# A nanobody against a Myxococcaceae acyl carrier protein

The site on this acyl carrier protein from Myxococcaceae posed a problem of mixed chemistry. Its helices and adjoining loops presented aliphatic and aromatic side chains among several aspartates, so a binder had to cover greasy surface while leaving nearby carboxylates either hydrated or paired.

Target sequence: MISLLASTEGRTSSAYSAEAAQHVGQRSINSVPHVCDIVKLVVKDHSGADFESITPEARLIEDLGMDYLDHIEFIMDLEDTFFIEIPDEEAEKIITVGDACDYVIESLPD

Starting nanobody (VHH): EVQLQASGGGFVQPGGSLRLSCAASGAIFRPIVEGWFRQAPGKEREFVSAIKNGPRETHYYADSVKGRFTISRDNSKNTVYLQMNSLRAEDTATYYCAWLIRLSDRPAYLYWGQGTQVTVSS

Here is the predicted structure of the unmutated complex.
């Protein structure tokens, strides 16, 4: 599949640059599909909130009803889902759904 | 290299049904997430449905499709299906399948291919 979004560094014209085409969409917030959509599934698991409530601005604890244990389990599930590391000092900075998306996007390979 | 192909789209009247298929090329193990997404021209992308594999398998549906769409998987064919019933004009979009897969010791990666067009019109 060819990504619906082009990289800001320009498009490759190669018909067989499948890795580049598939990978360009992973980091862009406007690609279809997008990594942040997967992050929202993990948020759903640990909050029980409706998908409509799970917006980038929603705060995991204050808005979506996670307690501290839920937040810890959410962070662990993100690590397991994406096979990344989220050190405690970084986990403390993940307040909103958008914060989680940003961290995962920055942690994934290009 | 993993490549995914969504198929099964077509032209259907409101109230009709279609079944989409997503097949992966190559031998791969069960992905972490197998998802369906859609986008209509000029609109934001929309999550549709997914299976997340873990200690427990969980199925997800966007509110707009819950009760009408059913996701399923056939592990013997390495294929995921989206059964779409009671279709409405607002379901018209290009549908994409995407799988989150970990290969080796690298972080997971989201793989996806060309979508399949679904058009619901009278």
């Amino acid at each position: 599949m060819i990504s619906l979004l082009a990289s800001t560094e320009g498009r490759t014209s190669s018909a067989y640059s499948a890795e580049a085409a598939q990978h360009v969409g992973q980091r862009s917030i406007n690609s279809v599909p997008h990594v942040c959509d997967i992050v929202k599934l993990v948020v759903k698991d640990h909050s029980g909130a409706d998908f409509e409530s799970i917006t980038p601005e929603a705060r995991l604890i204050e808005d979506l009803g996670m307690d501290y244990l839920d937040h810890i389990e959410f962070i662990m599930d993100l690590e397991d889902t994406f096979f990344i590391e989220i050190p405690d000092e970084e986990a403390e900075k993940i307040i909103t759904v958008g914060d989680a998306c940003d961290y995962v996007i920055e942690s994934l390979p290009d | 290299e993993v490549q995914l192909q969504a198929s099964g789209g077509g032209f259907v009247q409101p109230g009709g049904s279609l079944r989409l298929s997503c097949a992966a090329s190559g031998a791969i193990f069960r992905p972490i997430v197998e998802g369906w997404f859609r986008q209509a021209p000029g609109k934001e992308r929309e999550f549709v449905s997914a299976i997340k594999n873990g200690p427990r398998e969980t199925h997800y549906y966007a509110d707009s499709v819950k009760g009408r769409f059913t996701i399923s998987r056939d592990n013997s064919k390495n294929t995921v299906y989206l059964q779409m019933n009671s279709l409405r004009a607002e379901d018209t979009a290009t549908y994409y399948c995407a799988w989150l897969i970990r290969l080796s010791d690298r972080p997971a990666y989201l793989y996806w291919g060309q979508g399949t067009q679904v058009t619901v019109s009278s």

Every structure here was predicted, and every verdict on binding was drawn from those predictions without measurement. Each step modified the template, meaning the best design up to that point. Numbering runs sequentially along each chain, not by an antibody scheme, and residues belong to the binder unless marked as the target's.

## CDR3 and the loop around target Phe83

Step 1, Arg102Gln, made the nanobody more likely to bind, by the model, and gave the new template. Both side chains at this CDR3 position lay against target Phe83, while Tyr109 lost contact with target Asp110. A neutral amide may be cheaper to shield from water than a charged group, but the contacts did not explain the gain.

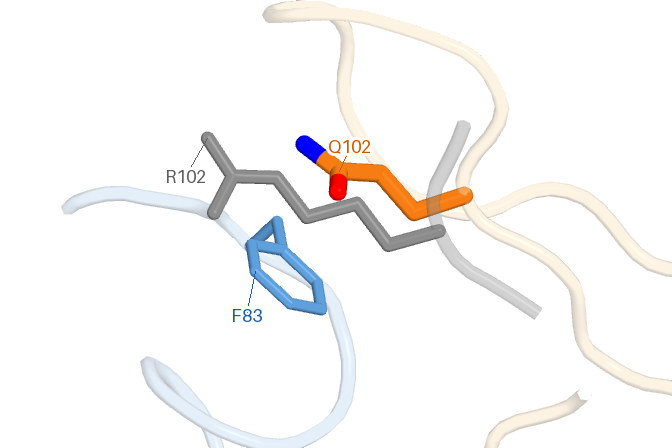
Arg102Gln beside target Phe83, with the old side chain gray, the new one orange and the target's residues blue. In every panel, a dashed line is a polar contact in that particular model; a bond that most other predictions lack is treated as absent in the text.

In step 2, Gln102Ala/Pro107Ile lowered the predicted likelihood of binding. Ala102 still reached target Phe83, but Ile107 only grazed it, whereas proline had rested on target Ile84 and Pro109. The binder shifted, and Ala108 lost its backbone hydrogen bond to target Phe82. Proline's rigid ring may have held CDR3 in position for that bond.

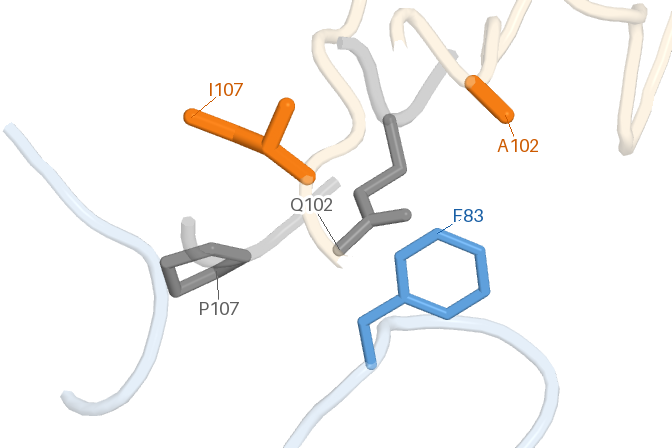
Gln102Ala/Pro107Ile near target Phe83, with the old binder superimposed on the new pose.

Step 3 introduced Ala108Leu/Tyr109Trp, which the model judged far less likely to bind. Leu108 stayed against target Phe82 without alanine's backbone hydrogen bond, and Trp109 found no steady partner where tyrosine had met target Pro109. Contacts with target Thr81, Phe83 and Ile84 also lapsed as the pose moved. The added bulk may have unseated the loop.

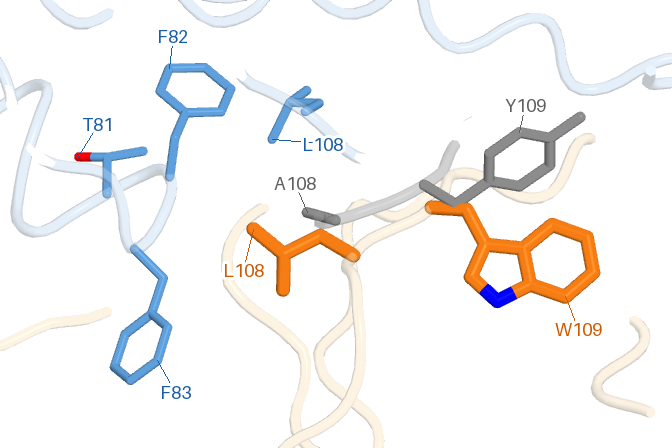
Ala108Leu/Tyr109Trp with target Thr81, Phe82, Phe83 and Leu108, the old binder overlaid on the new pose.

## CDR1 and CDR2 at target Thr81

With Ile32Thr/Gly54Val in step 4, binding became more likely in the model, and both substitutions entered the template. In CDR1, Thr32 kept isoleucine's contacts with target Thr81 and Phe83 and added a hydrogen bond to the former's backbone. In CDR2, Val54 reached target Thr81, where glycine had made no steady contact. The adjusted pose also brought Lys52 against target Thr81, Leu100 against target Ile38 and Pro107 against target Leu108. Threonine plausibly suited this helix end by offering a hydroxyl alongside its nonpolar surface.

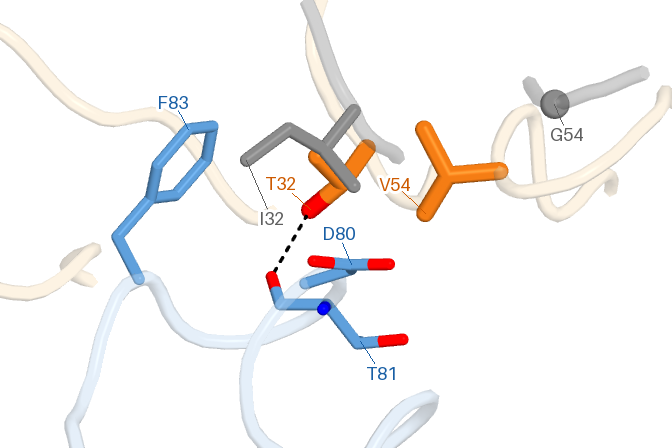
Ile32Thr/Gly54Val beside target Asp80, Thr81 and Phe83.

Step 5, Lys52Ile/Asn53Thr, left the design far less likely to bind, by the model. Lys52 had lain along target Val42 and Thr81 and formed a salt bridge with target Asp77, whereas isoleucine met only target Leu41. Position 53 had no steady contact in either form, so the lost charge pair was the more plausible cause.

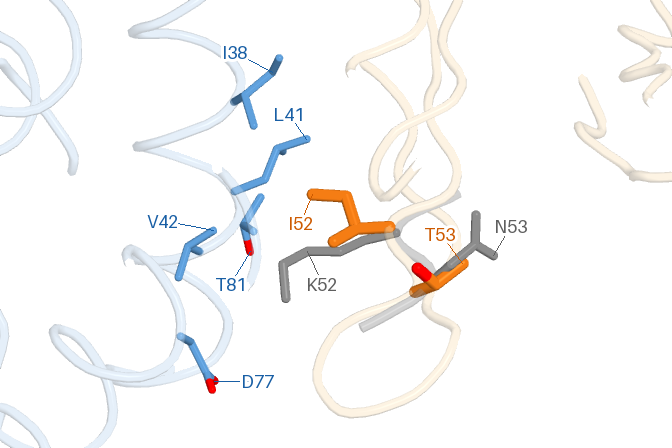
Lys52Ile/Asn53Thr with target Ile38, Leu41, Val42, Asp77 and Thr81.

## The nonpolar patch at target Ile38 and its borders

Leu100Met, alone in step 6, reduced the modelled chance of binding. The CDR3 leucine had spanned target Ile38, Thr81 and Phe82. Methionine missed target Thr81, and Thr32 slipped off target Phe83. A branched side chain apparently filled this space better than a flexible, linear one of similar hydrophobicity.

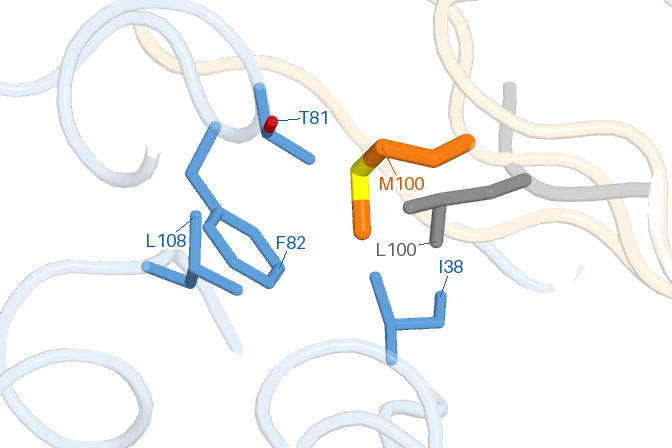
Leu100Met among target Ile38, Thr81, Phe82 and Leu108.

Step 7 combined Val33Ile/Pro107Ala, and binding was predicted to be much less likely. Ile33 kept valine's contact with target Ile38 and added target Thr81, but Leu100 and Lys52, respectively, lost those same partners. Ala107 retained target Pro109 while giving up target Ile84 and Leu108. Crowding at the centre, a looser CDR3 or both could have outweighed a salt bridge gained between Arg45 and target Asp37.

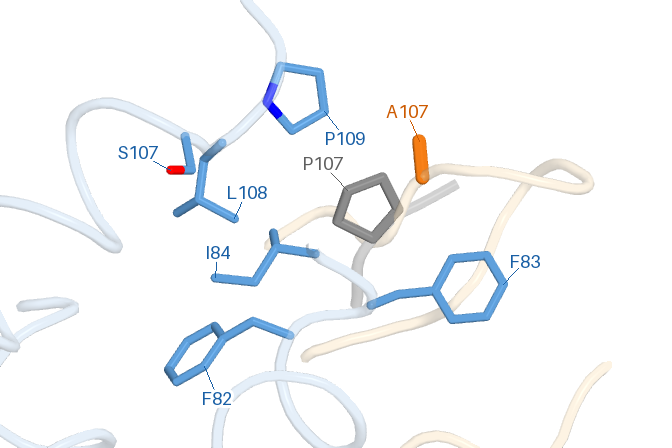
Pro107Ala near target Phe83, Ile84, Leu108 and Pro109.

The model rated Lys52Ser/Gln102Tyr, step 8, far less likely to bind. It could not place this variant reliably, so no new contacts could be read. Serine would lack the reach and charge for lysine's salt bridge with target Asp77, while the effect of tyrosine where glutamine had met target Phe83 remained unknown.

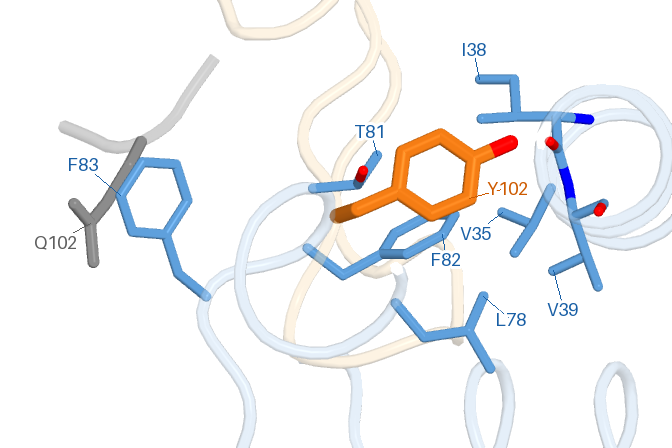
Gln102Tyr with target Ile38, Thr81, Phe82 and Phe83, the variant superimposed on the earlier design's pose.

In step 9, Leu110Asp sharply cut the predicted likelihood of binding. This CDR3 leucine had covered target Ser31, His34 and Ile38. Aspartate formed a salt bridge with target Arg27 and a hydrogen bond with target His34, but left target Ile38, and Thr32 no longer nestled against target Thr81 and Phe83. The polar gains probably failed to repay the lost nonpolar contact and the cost of dehydrating a carboxylate.

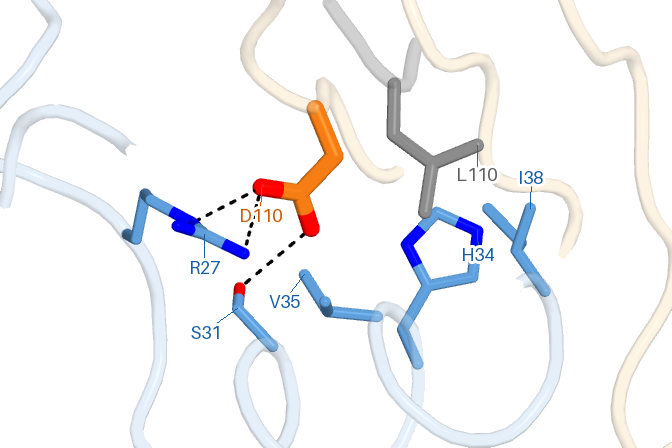
Leu110Asp with target Arg27, Ser31, His34, Val35 and Ile38.

After Ala108Trp in step 10, the design was about as likely to bind as before, by the model, and the template kept alanine. Tryptophan still hydrogen-bonded to the backbone of target Phe82 and spread onto target Val35, Phe83, Val104 and Leu108. However, Pro107 lost target Ile84 and Leu108, and Leu100 exchanged target Thr81 for target Phe83. The large ring seemed to gain surface at its neighbours' expense.

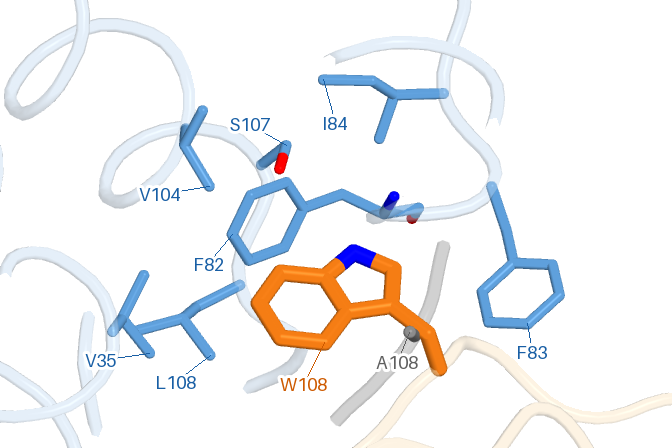
Ala108Trp among target Val35, Phe82, Phe83, Val104 and Leu108.

Step 11, Val33Asn/Tyr111Thr, made binding far less likely in the model. Asn33 remained against target Ile38, setting a polar amide where valine had offered a nonpolar match. Neither residue at CDR3 position 111 held a steady contact, although an effect on loop shape was possible. Thr32 lost target Phe83, Lys52 lost target Thr81, and Trp112 lost its hydrogen bond to target Ser31.

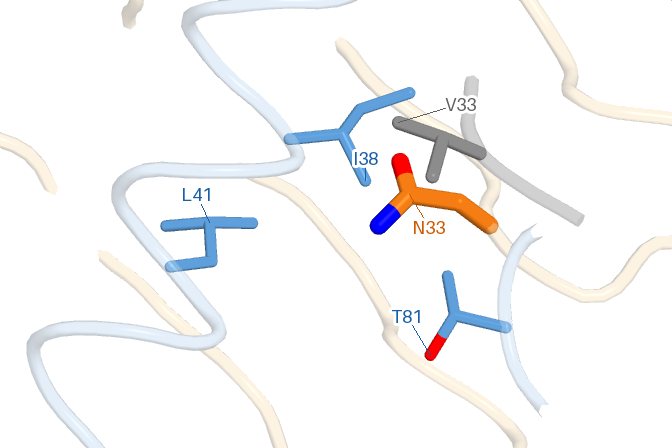
Val33Asn beside target Ile38, Leu41 and Thr81.

## The helix carrying target Asp77 and Thr81

Lys52His/Leu103Thr, in step 12, was predicted to be less likely to bind. Histidine hydrogen-bonded to target Thr81 but lacked lysine's contact with target Val42 and salt bridge with target Asp77. Being shorter and mostly neutral, it was probably a poor stand-in beside that acid. Position 103 in CDR3 had no steady partner before or after.

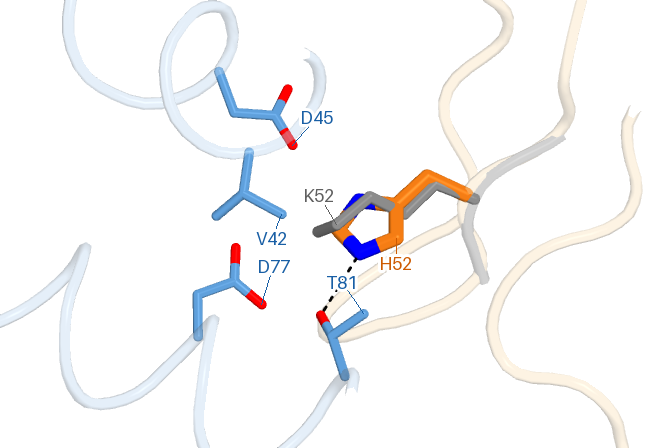
Lys52His with target Val42, Asp45, Asp77 and Thr81, the old binder overlaid on the new pose.

Step 13 was the reversion Thr32Ile, which lowered the modelled chance of binding. Isoleucine still touched target Thr81 and Phe83, but the hydrogen bond to the target backbone disappeared, and Val54 came away from target Thr81. This isolated a contribution from Thr32, whose hydroxyl may also have helped seat CDR2.

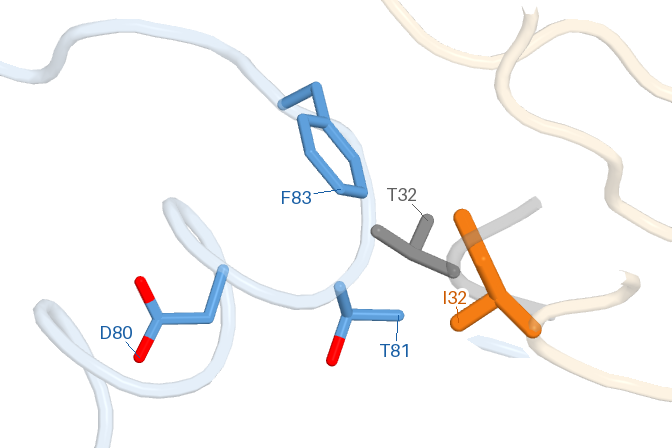
Thr32Ile beside target Asp80, Thr81 and Phe83.

With Val54Asp/Pro107Phe in step 14, the design was far less likely to bind, by the model. Asp54 traded valine's contact with target Thr81 for a place near target Asp45 and Asp77, where like charges would be expected to repel. Phe107 kept target Pro109 and made a backbone hydrogen bond with target Phe83, but lost target Ile84 and Leu108. Either substitution could have done the damage.

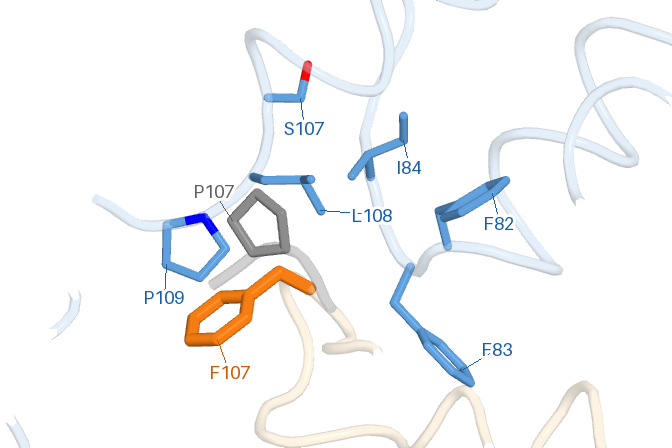
Pro107Phe near target Phe83, Ile84, Leu108 and Pro109.

## CDR2 at target Leu41 and the flanks of CDR3

In step 15, Ala50Ser/Tyr111Phe greatly reduced the predicted likelihood of binding. Serine lost alanine's glancing contact with target Leu41. Phe111, unlike tyrosine, engaged target Ser31, Val32 and Pro33, while Thr32 stopped resting on target Thr81 and Phe83. The new contacts may have drawn the binder away from a better seat.

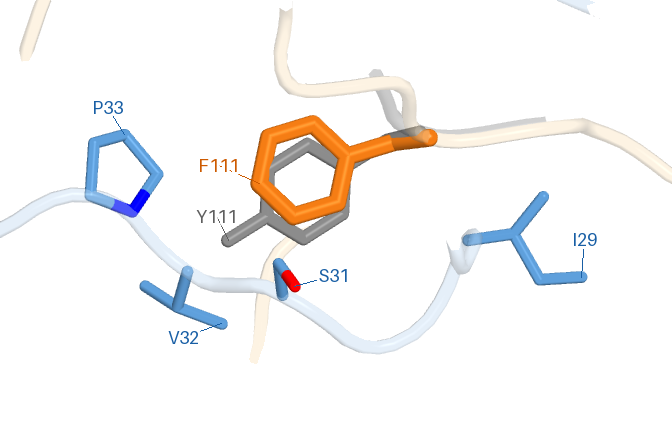
Tyr111Phe with target Ile29, Ser31, Val32 and Pro33, the old binder superimposed on the new pose.

Step 16 brought Lys52Ile/Tyr109Arg, and the model found binding far less likely. Ile52 again met only target Leu41, forfeiting the salt bridge with target Asp77, and Leu100 again lost target Ile38. Arg109 merely brushed target Pro109 and Asp110, replacing tyrosine's firmer contact with that proline. The resemblance to step 5 suggested that losing lysine mattered most.

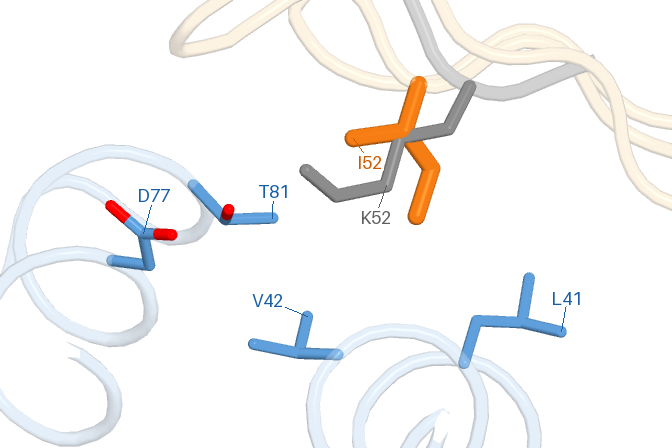
Lys52Ile with target Leu41, Val42, Asp77 and Thr81.

Pro31Thr/Tyr109Lys, step 17, was more likely to bind, by the model, and became the template. Position 31 made no steady contact in either form, and Lys109 exchanged tyrosine's hold on target Pro109 for a faint approach to target Asp110. Arg30 and Ala108 both gained target Phe83, while Pro107 lost target Pro109. A more flexible CDR1 or attraction to the target's acidic terminus might have helped, but the two were not separated.

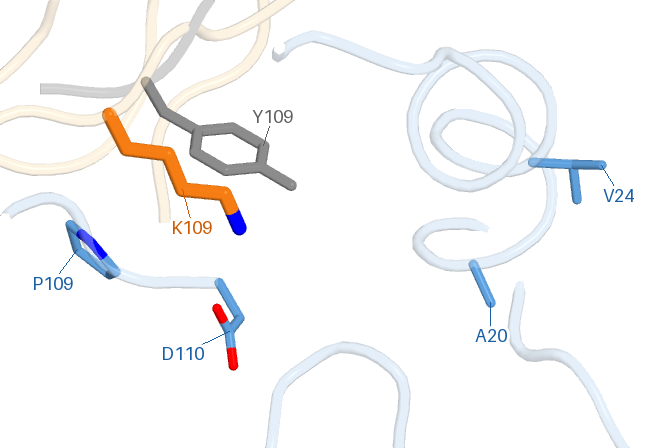
Tyr109Lys with target Ala20, Val24, Pro109 and Asp110.

In step 18, Lys52Val/Pro55Gly made binding less likely in the prediction. Lysine in this template bridged to both target Asp45 and Asp77, whereas valine only skimmed target Leu41. Gly55 lost proline's slight contact with target Asp77, and Tyr60 no longer lay against target Asp45. Leaving the acids without their cation was a plausible cause, though glycine may also have loosened CDR2.

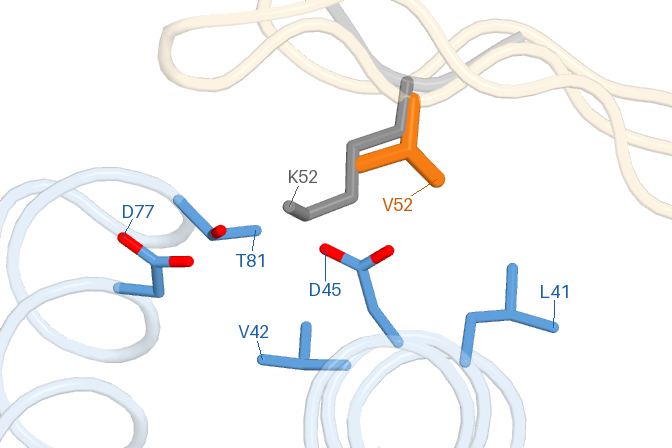
Lys52Val with target Leu41, Val42, Asp45, Asp77 and Thr81.

Step 19, Ala50Phe/Leu100His, produced a design much less likely to bind, by the model. Phe50 pressed against target Ile38 and Leu41, where alanine had only grazed the latter. His100 kept target Phe82 but moved from target Ile38 and Thr81 to target Phe83 and Leu108. Pro107 lost target Ile84 and Leu108, and Ala108 lost its backbone hydrogen bond. Added bulk and polarity at the centre probably displaced CDR3.

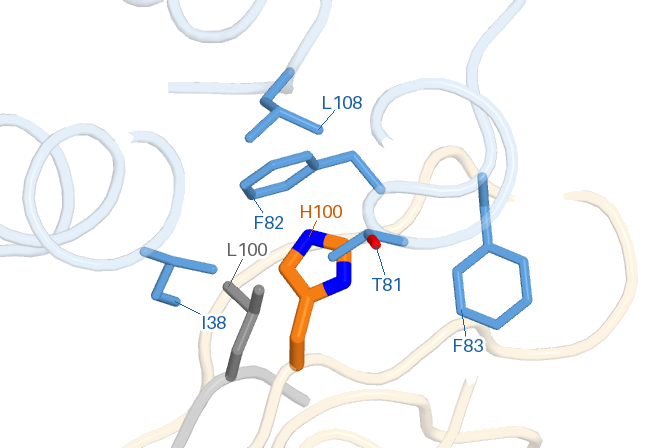
Leu100His among target Ile38, Thr81, Phe82, Phe83 and Leu108.

## The whole interface

The best design was the template from step 17, carrying Pro31Thr/Ile32Thr/Gly54Val/Arg102Gln/Tyr109Lys. By the model, it was far more likely to bind than the starting nanobody, and its interface was predicted with confidence.

Final sequence: EVQLQASGGGFVQPGGSLRLSCAASGAIFRTTVEGWFRQAPGKEREFVSAIKNVPRETHYYADSVKGRFTISRDNSKNTVYLQMNSLRAEDTATYYCAWLIQLSDRPAKLYWGQGTQVTVSS

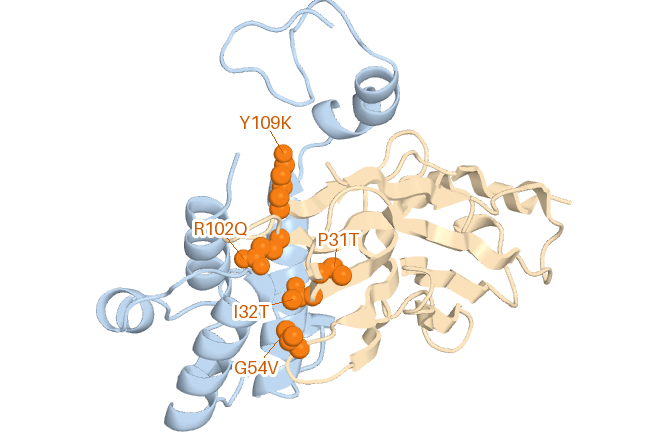
The final complex, with the target pale blue, the binder pale orange and side chains that differ from the start as orange spheres.

The predictions favored a centre of moderately sized aliphatic side chains, with Val33 and Leu100 on target Ile38 and Leu110 beside target His34. Around it they favored precisely placed polar groups: the Thr32 hydroxyl at the backbone of target Thr81, the Ala108 backbone at target Phe82, and the long, positive Lys52 between target Asp45 and Asp77. Neutral Gln102 suited target Phe83, Val54 covered target Asp80 and Thr81, and Pro107 met target Ile84 and Leu108. Framework residues Phe37, Arg45, Phe47, Tyr60 and Trp112 also lined the interface but were never varied.

Single substitutions supported the choices at positions 32, 100, 102 and 110. Every variant lacking Lys52 or Pro107 fared worse, although each carried a second change. The predictions generally disfavored polar groups in the nonpolar centre, negative charge near the target's aspartates, and extra bulk that displaced existing contacts. They favored additions that left the binder seated on target Ile38 and on the target's stretch from Thr81 to Ile84.